A minibinder against a nematode globin domain

The surface covered by the binder was a largely helical face of a globin domain-containing protein from Rhabditida, with aromatic and aliphatic side chains at its centre and polar groups and a glycine-rich loop around the edge. All structures and binding effects described here came from computation, not from experiment.

Target sequence: MLGQQELQFFFRLPAVIHDERDWRSTLASFKETFSEINMPMKEFNKVTDAFLAAMKKNAGGVSAEQKKEWEALLSKAYDDMKKWGWY

Starting binder, 67 residues in three helices: MNESDEYVLKYLRSFSKDNLEAFAKSVREELEELKSSPDPDDPSTQFFIRFFEFLLDYIIFVLKQMQ

Co-folded model of the target and the binder:
């Protein structure tokens, strides 16, 4: 179902960040989905911005360390996809 | 597939109940903001709404298991 698969891949990203093949393959699933719905891959930044916005409410249970780790991981995802020419 | 759920559930189960309830509240607030968009039919907005609706469903599922 649209959105559910992408959520599942999104949370897989921390587990695969150090495995180049799996990292690229997991991000390629987003690229494939975005292509199917005619959404530019640069829209991935909006997904990450919205996710991080949900974490900014620190009374809301996400530690500053967890948020910082997600920010770094998602920044790497953006940089790699830009380097690969997927934008 | 149930293996696909594994990473979402593992992350959410690492929260305390109080923290996960707070996260659910934050996700609901983000959803309300998205649904109040001037152009709710925009493909990006629709994708984000569904993305966060699924996240909220997973959070609620885990919260029910903590009771």
């Amino acid at each position: 179902m649209l959105g559910q698969q992408e959520l599942q891949f999104f949370f897989r990203l921390p587990a695969v960040i150090h495995d180049e093949r799996d990292w690229r393959s997991t991000l390629a699933s987003f690229k494939e989905t975005f292509s199917e719905i005619n959404m530019p891959m640069k829209e991935f930044n909006k997904v990450t911005d919205a996710f991080l916005a949900a974490m900014k409410k620190n009374a809301g249970g996400v530690s500053a360390e967890q948020k910082k780790e997600w920010e770094a991981l998602l920044s790497k995802a953006y940089d790699d996809m830009k380097k690969w020419g997927w934008y | 597939m149930n293996e696909s759920d594994e990473y979402v559930l593992k992350y959410l189960r690492s929260f305390s109940k109080d923290n996960l309830e707070a996260f659910a509240k934050s996700v609901r607030e983000e959803l309300e903001e998205l649904k109040s968009s001037p152009d709710p039919d925009d493909p990006s907005t629709q994708f984000f709404i569904r993305f966060f609706e699924f996240l909220l469903d997973y959070i609620i599922f885990v919260l029910k298991q903590m009771q």

Each mutant was built on the current lead, the best design up to that point, and compared with it.

With p.Phe23Trp, binding was predicted to be severely compromised. Phe23, on the binder's second helix, had rested against target Ala54 and Val62 and shared a backbone hydrogen bond with Gly60. The mutant could not be placed reliably, leaving it unclear why the larger ring fared badly in this background.

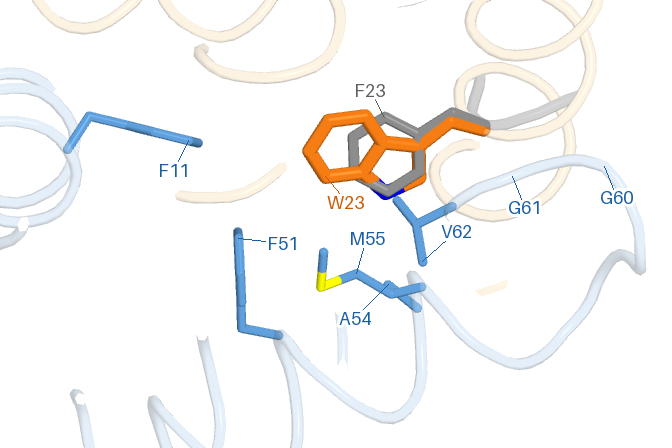
The p.Phe23Trp site near target Ala54, Gly60 and Val62, with the old side chain gray, the new one orange and target residues blue. Each close-up shows one of several predicted models, with close polar atoms joined by dashes; only those that persist from model to model count as bonds in the text.

Taken together, p.Tyr11Glu, p.Phe15Tyr, p.Phe51Tyr and p.Phe52Ile appeared to disfavor modelled binding strongly. Binder Tyr11 had met target Phe11 and Trp70, binder Phe15 the glycine-rich loop, and the other two rings a patch including target Leu7, Val47 and Ala50. No dependable complex emerged. Added polarity may have suited these greasy surfaces poorly.

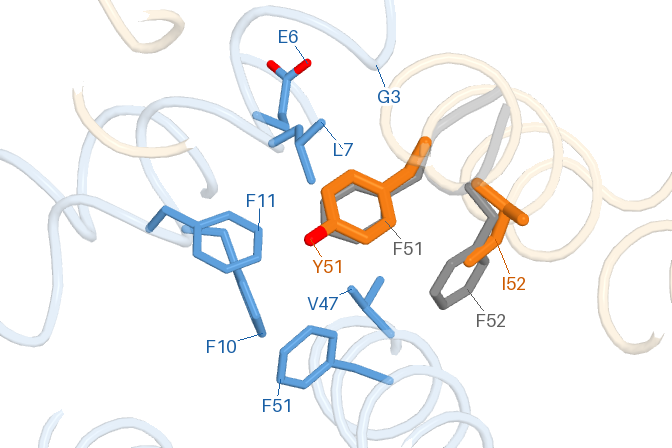
Mutations p.Phe51Tyr and p.Phe52Ile, overlaid on the earlier pose, beside target Leu7, Phe10, Val47 and Phe51.

The combination of p.Ser4Ile, p.Tyr11Thr and p.Leu55Phe seemed to hurt predicted binding badly. Binder Ser4 had touched target Gln8, while binder Tyr11 and Leu55 both lay against target Phe11. Reshaping the packing around that ring may have been costly, but the mutant's position was too uncertain to tell.

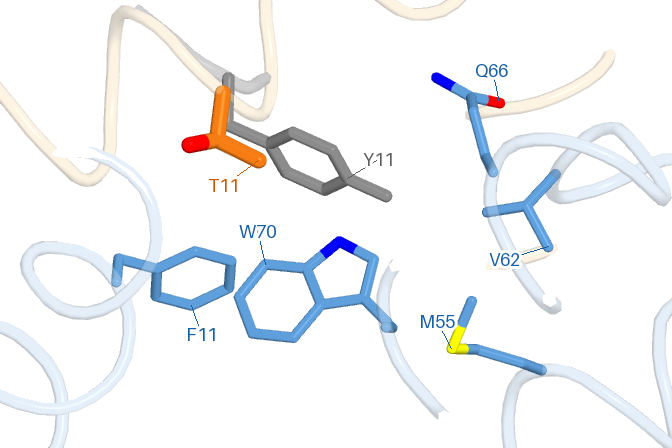
The p.Tyr11Thr site with target Phe11, Gln66 and Trp70.

Swapping in p.Val8Thr, p.Glu29Gln, p.Glu30Arg and p.Ser44Leu gave a weaker predicted binder. Binder Leu44 gained packing but could not keep serine's hydrogen bond to target Glu43. Binder Thr8 lost target Gln8, binder Arg30 only grazed target Ala50, and position 29 stayed peripheral. Several small losses may have added up.

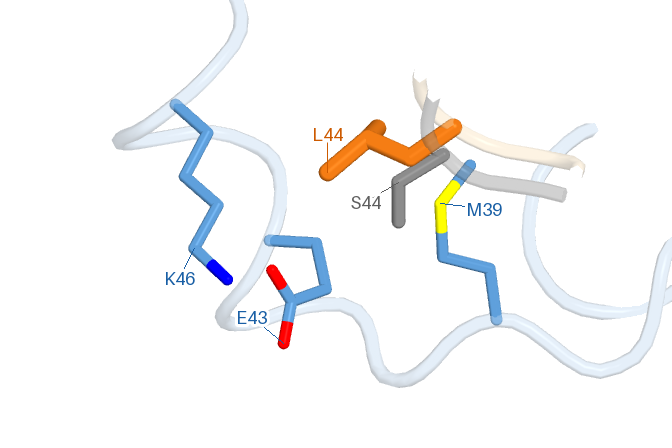
The p.Ser44Leu site with target Met39, Glu43 and Lys46.

With p.Phe23Ile, p.Val27Met and p.Phe47Met, computed binding went down sharply, and no convincing arrangement was found. Binder Val27 had been marginal, but Phe47, on the third helix, had nestled among target Phe34, Ile37, Met39 and Val47. Removing two interfacial rings at once was a plausible cause.

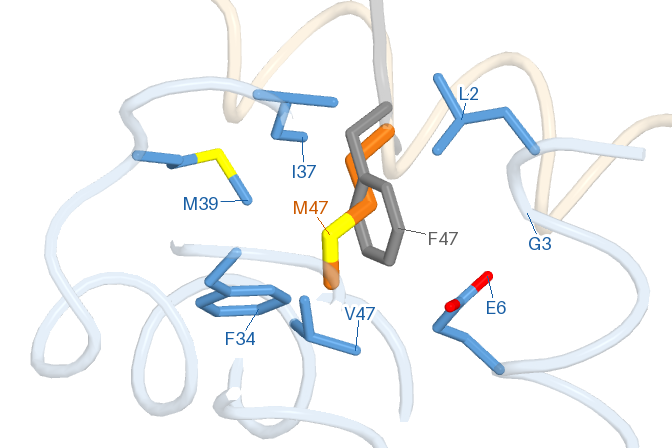
Mutation p.Phe47Met, overlaid on the earlier pose, among target Phe34, Ile37, Met39 and Val47.

Modelling p.Phe23Trp with p.Glu33Lys suggested much poorer binding. Binder Glu33 had made no lasting contact, and reversing its charge did not rescue the tryptophan mutant, which again lacked a reliable placement.

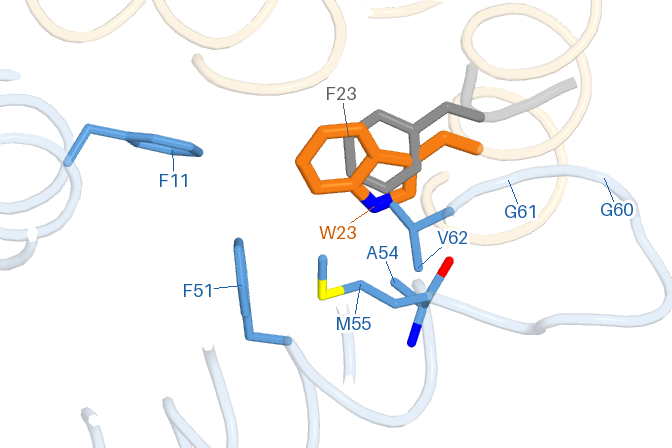
The p.Phe23Trp site with target Phe11, Phe51, Met55 and Val62.

With p.Ser4Gly, binding was expected to improve. Serine on the binder's first helix had leaned on target Gln8, whereas glycine hardly reached it, so the contacts did not explain the gain. This mutant became the current lead.

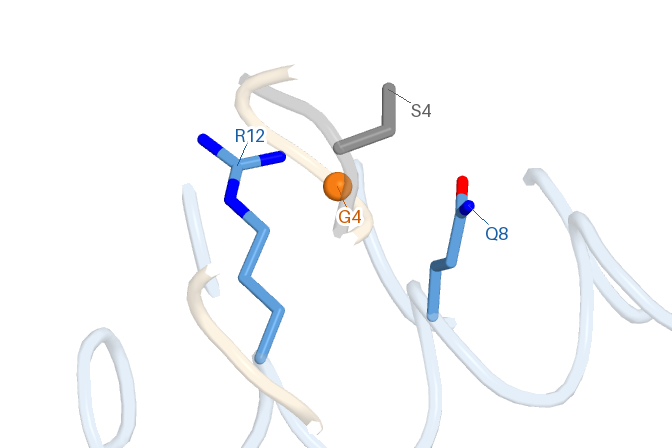
The p.Ser4Gly site with target Gln8 and Arg12.

Taken on its own, p.Asn19Ser appeared binding-neutral in the model. Serine on the binder's second helix kept the contact with target Gly61 and added a hydrogen bond to the Gly60 backbone. Such a bond may gain little over bonding to water, and the mutation was not kept.

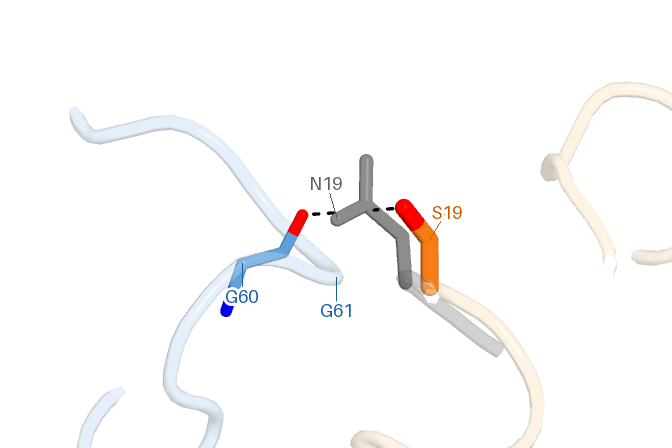
The p.Asn19Ser site with target Gly60 and Gly61.

The mutation p.Pro43Lys seemed not to matter for predicted binding. Proline on the binder's third helix had brushed target Ile37, and lysine hydrogen-bonded to that residue's backbone. Binder Ser44 lost its packing against target Met39, perhaps offsetting this, and the current lead stood.

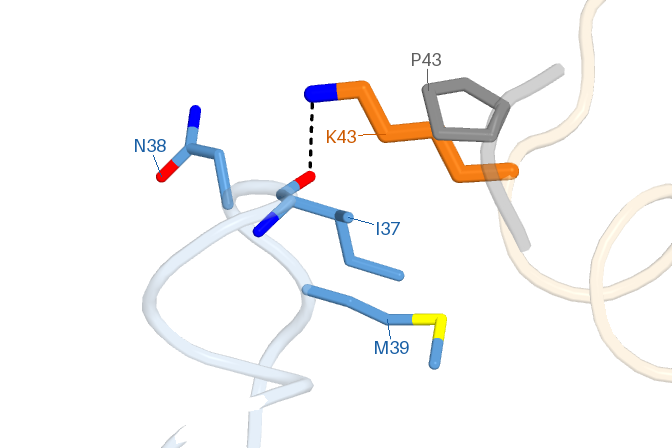
The p.Pro43Lys site with target Ile37, Asn38 and Met39.

Swapping in p.Phe15Met, p.Ala22Gly, p.Phe23Trp and p.Phe48Ile gave a stronger predicted binder. Binder Trp23 now reached a hydrophobic pocket of target Phe11, Phe51, Met55 and Val62. Binder Met15 and Gly22 made only glancing contacts, and Ile48 held target Lys46 and Val47 while adding Ala50. The smaller side chains may have made room for the indole, although no mutant showed which mattered. All four mutations were carried forward.

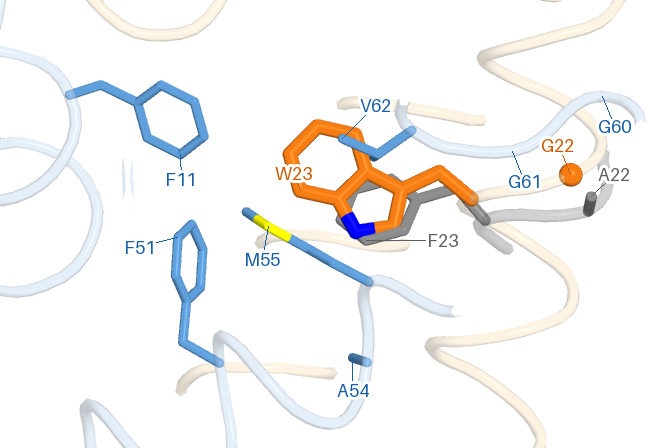
Mutations p.Phe23Trp and p.Ala22Gly with target Phe11, Phe51, Met55, Gly60 and Val62.

With p.Gly4His, p.Tyr7Glu and p.Phe54Tyr, computed binding went down. Binder His4 pressed against target Gln8 and Phe9, and binder Glu7 kept target Phe11 but lost Arg12 and Ala15. Binder Tyr54 added a hydrogen bond to the target Met1 backbone. Either bulk at position 4 or the lost ring at 7 could have been responsible.

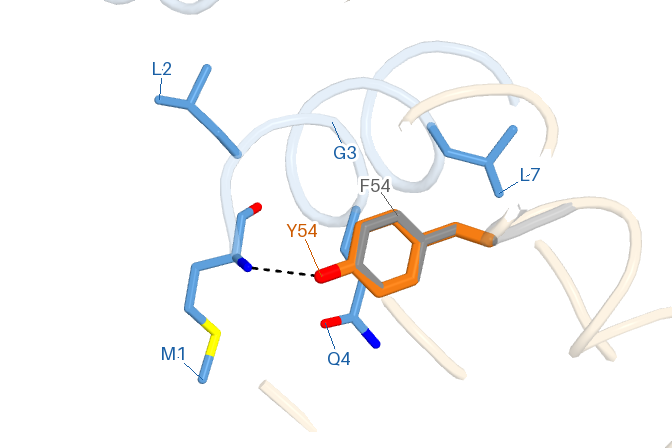
The p.Phe54Tyr site with target Met1, Gly3 and Gln4.

Modelling p.Met1Ser, p.Asn19Ser and p.Arg50His suggested better binding. Binder His50 settled against target Leu2, which arginine had only skimmed, and binder Ser19 bonded to the target Gly61 backbone in place of Gly60. Binder residue 1 made no steady contact. The new packing was an attractive explanation, though it was not isolated, and all three joined the current lead.

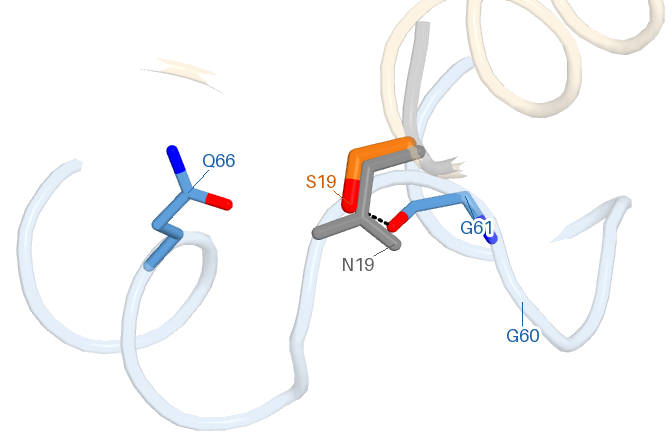
The p.Asn19Ser site with target Gly60, Gly61 and Gln66.

With p.Lys10Ala, p.Leu34Tyr and p.Phe54Tyr, binding was predicted to be essentially untouched. Binder position 10 stayed off the interface, Tyr34 gained a contact with target Ala50, and binder Tyr54 again bonded to the target Met1 backbone. The extra contacts brought no evident benefit, and the set was dropped.

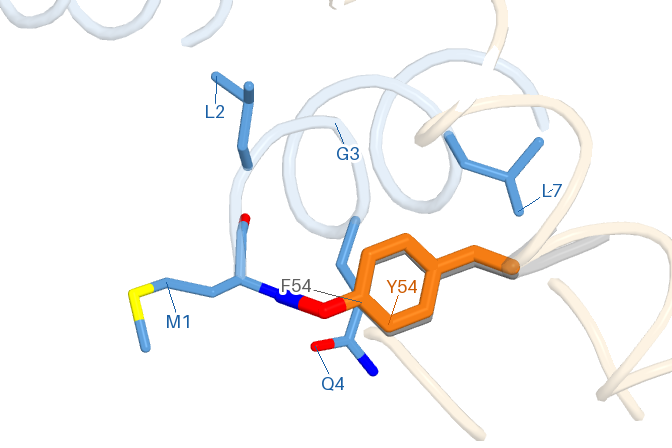
Mutation p.Phe54Tyr beside target Met1, Gly3, Gln4 and Leu7.

Taken as a pair, p.Phe52Leu and p.Phe54Tyr appeared to favor modelled binding. Binder Leu52 touched target Ala50, Phe51 and Ala54 more lightly than phenylalanine had, while binder Tyr54 kept the packing on target Met1, Gly3 and Gln4. Elsewhere, binder Trp23 and Ser26 gained hydrogen bonds to the backbones of target Ala54 and Lys56, respectively, and binder Glu30 formed a salt bridge with that lysine. The smaller leucine may have let the second helix settle differently. Both mutations were kept.

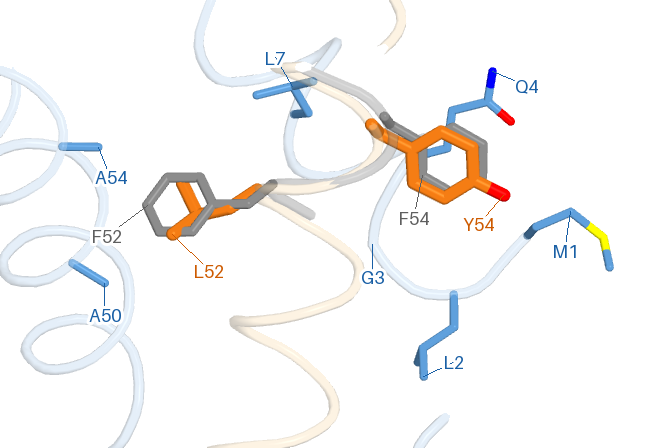
Mutations p.Phe54Tyr and p.Phe52Leu with target Met1, Gln4, Ala50 and Ala54.

Tried in this newer background, p.Pro43Lys seemed to make no difference to predicted binding. The binder traded a faint contact with target Met39 for hydrogen bonds to the Ile37 and Asn38 backbones. Ordering a flexible lysine may have cost what those bonds returned, and proline stayed.

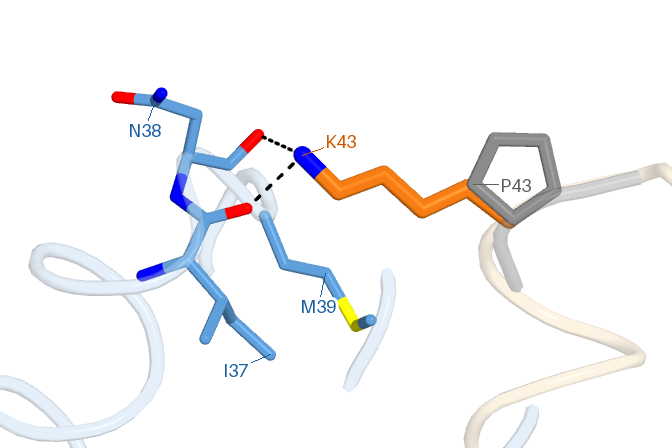
Mutation p.Pro43Lys beside target Ile37, Asn38 and Met39.

Swapping in p.Ser44Gly, p.His50Asn and p.Tyr58Asp left a far weaker predicted binder. Binder Gly44 lost the hydrogen bond to target Glu43, and binder Asn50 scarcely reached target Leu2. The short binder Asp58 gave up tyrosine's hydrogen bonds to target Gln4 and Gln8 and most of its contact with Leu7. The third helix thus loosened at several points, whose individual costs could not be separated.

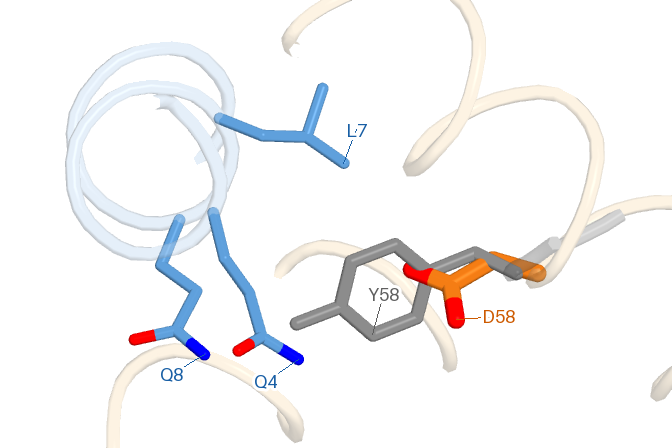
The p.Tyr58Asp site with target Gln4, Leu7 and Gln8.

With p.Tyr11Arg, p.Glu30Asp and p.Glu33Met, computed binding fell steeply, and no trustworthy complex remained. Binder Tyr11 had lain against target Phe11 and Trp70 and hydrogen-bonded to Gln66 and Trp70, while both binder glutamates had paired with target Lys56. Disturbing either the aromatic contact or the charge pairing could have accounted for the fall.

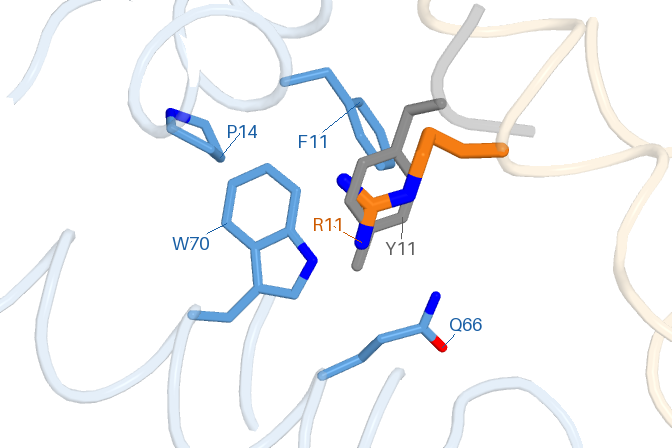
The p.Tyr11Arg site with target Phe11, Gln66 and Trp70.

Modelling p.Tyr7Glu suggested unchanged binding. The binder gave up packing on target Phe11 and Ala15 but gained a salt bridge to Arg12, apparently an even trade, and the mutation was not kept. This cast suspicion on p.Gly4His in the earlier triple mutant, although the backgrounds differed.

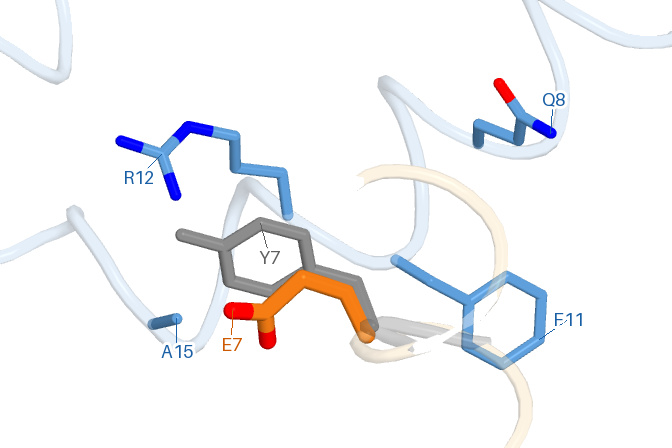
The p.Tyr7Glu site with target Phe11, Arg12 and Ala15.

The best design overall, predicted to bind far better than the start and with a confidently modelled interface, carried p.Met1Ser, p.Ser4Gly, p.Phe15Met, p.Asn19Ser, p.Ala22Gly, p.Phe23Trp, p.Phe48Ile, p.Arg50His, p.Phe52Leu and p.Phe54Tyr.

Final sequence: SNEGDEYVLKYLRSMSKDSLEGWAKSVREELEELKSSPDPDDPSTQFIIHFLEYLLDYIIFVLKQMQ

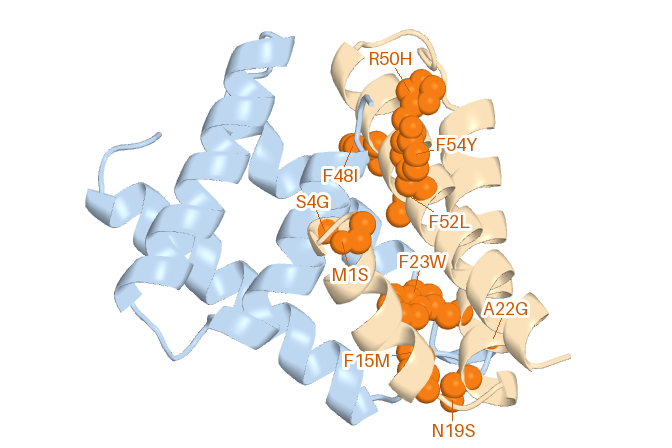
The final complex, with the target pale blue, the binder pale orange and side chains that differ from the start as orange spheres.

The predictions favored a hydrophobic centre, with binder Trp23 in the pocket by target Met55, binder Phe47 against target Phe34 and Ile37, and binder Phe51 and Leu55 over target Leu7. Tryptophan succeeded only alongside smaller residues at binder positions 15, 22 and 48. Glycine was preferred at 4, and leucine at 52 together with tyrosine at 54. Around this centre, the favored binder kept Tyr11 and Tyr58, which both packed and hydrogen-bonded, placed His50 on target Leu2, and offered a serine at 44 to target Glu43 and glutamates at 30 and 33 to target Lys56.

The predictions argued against enlarging binder position 23 by itself and against removing the rings at 11, 47 or 58, although those removals were seen only in combinations. They gave little reward for extra hydrogen bonds at the rim alone.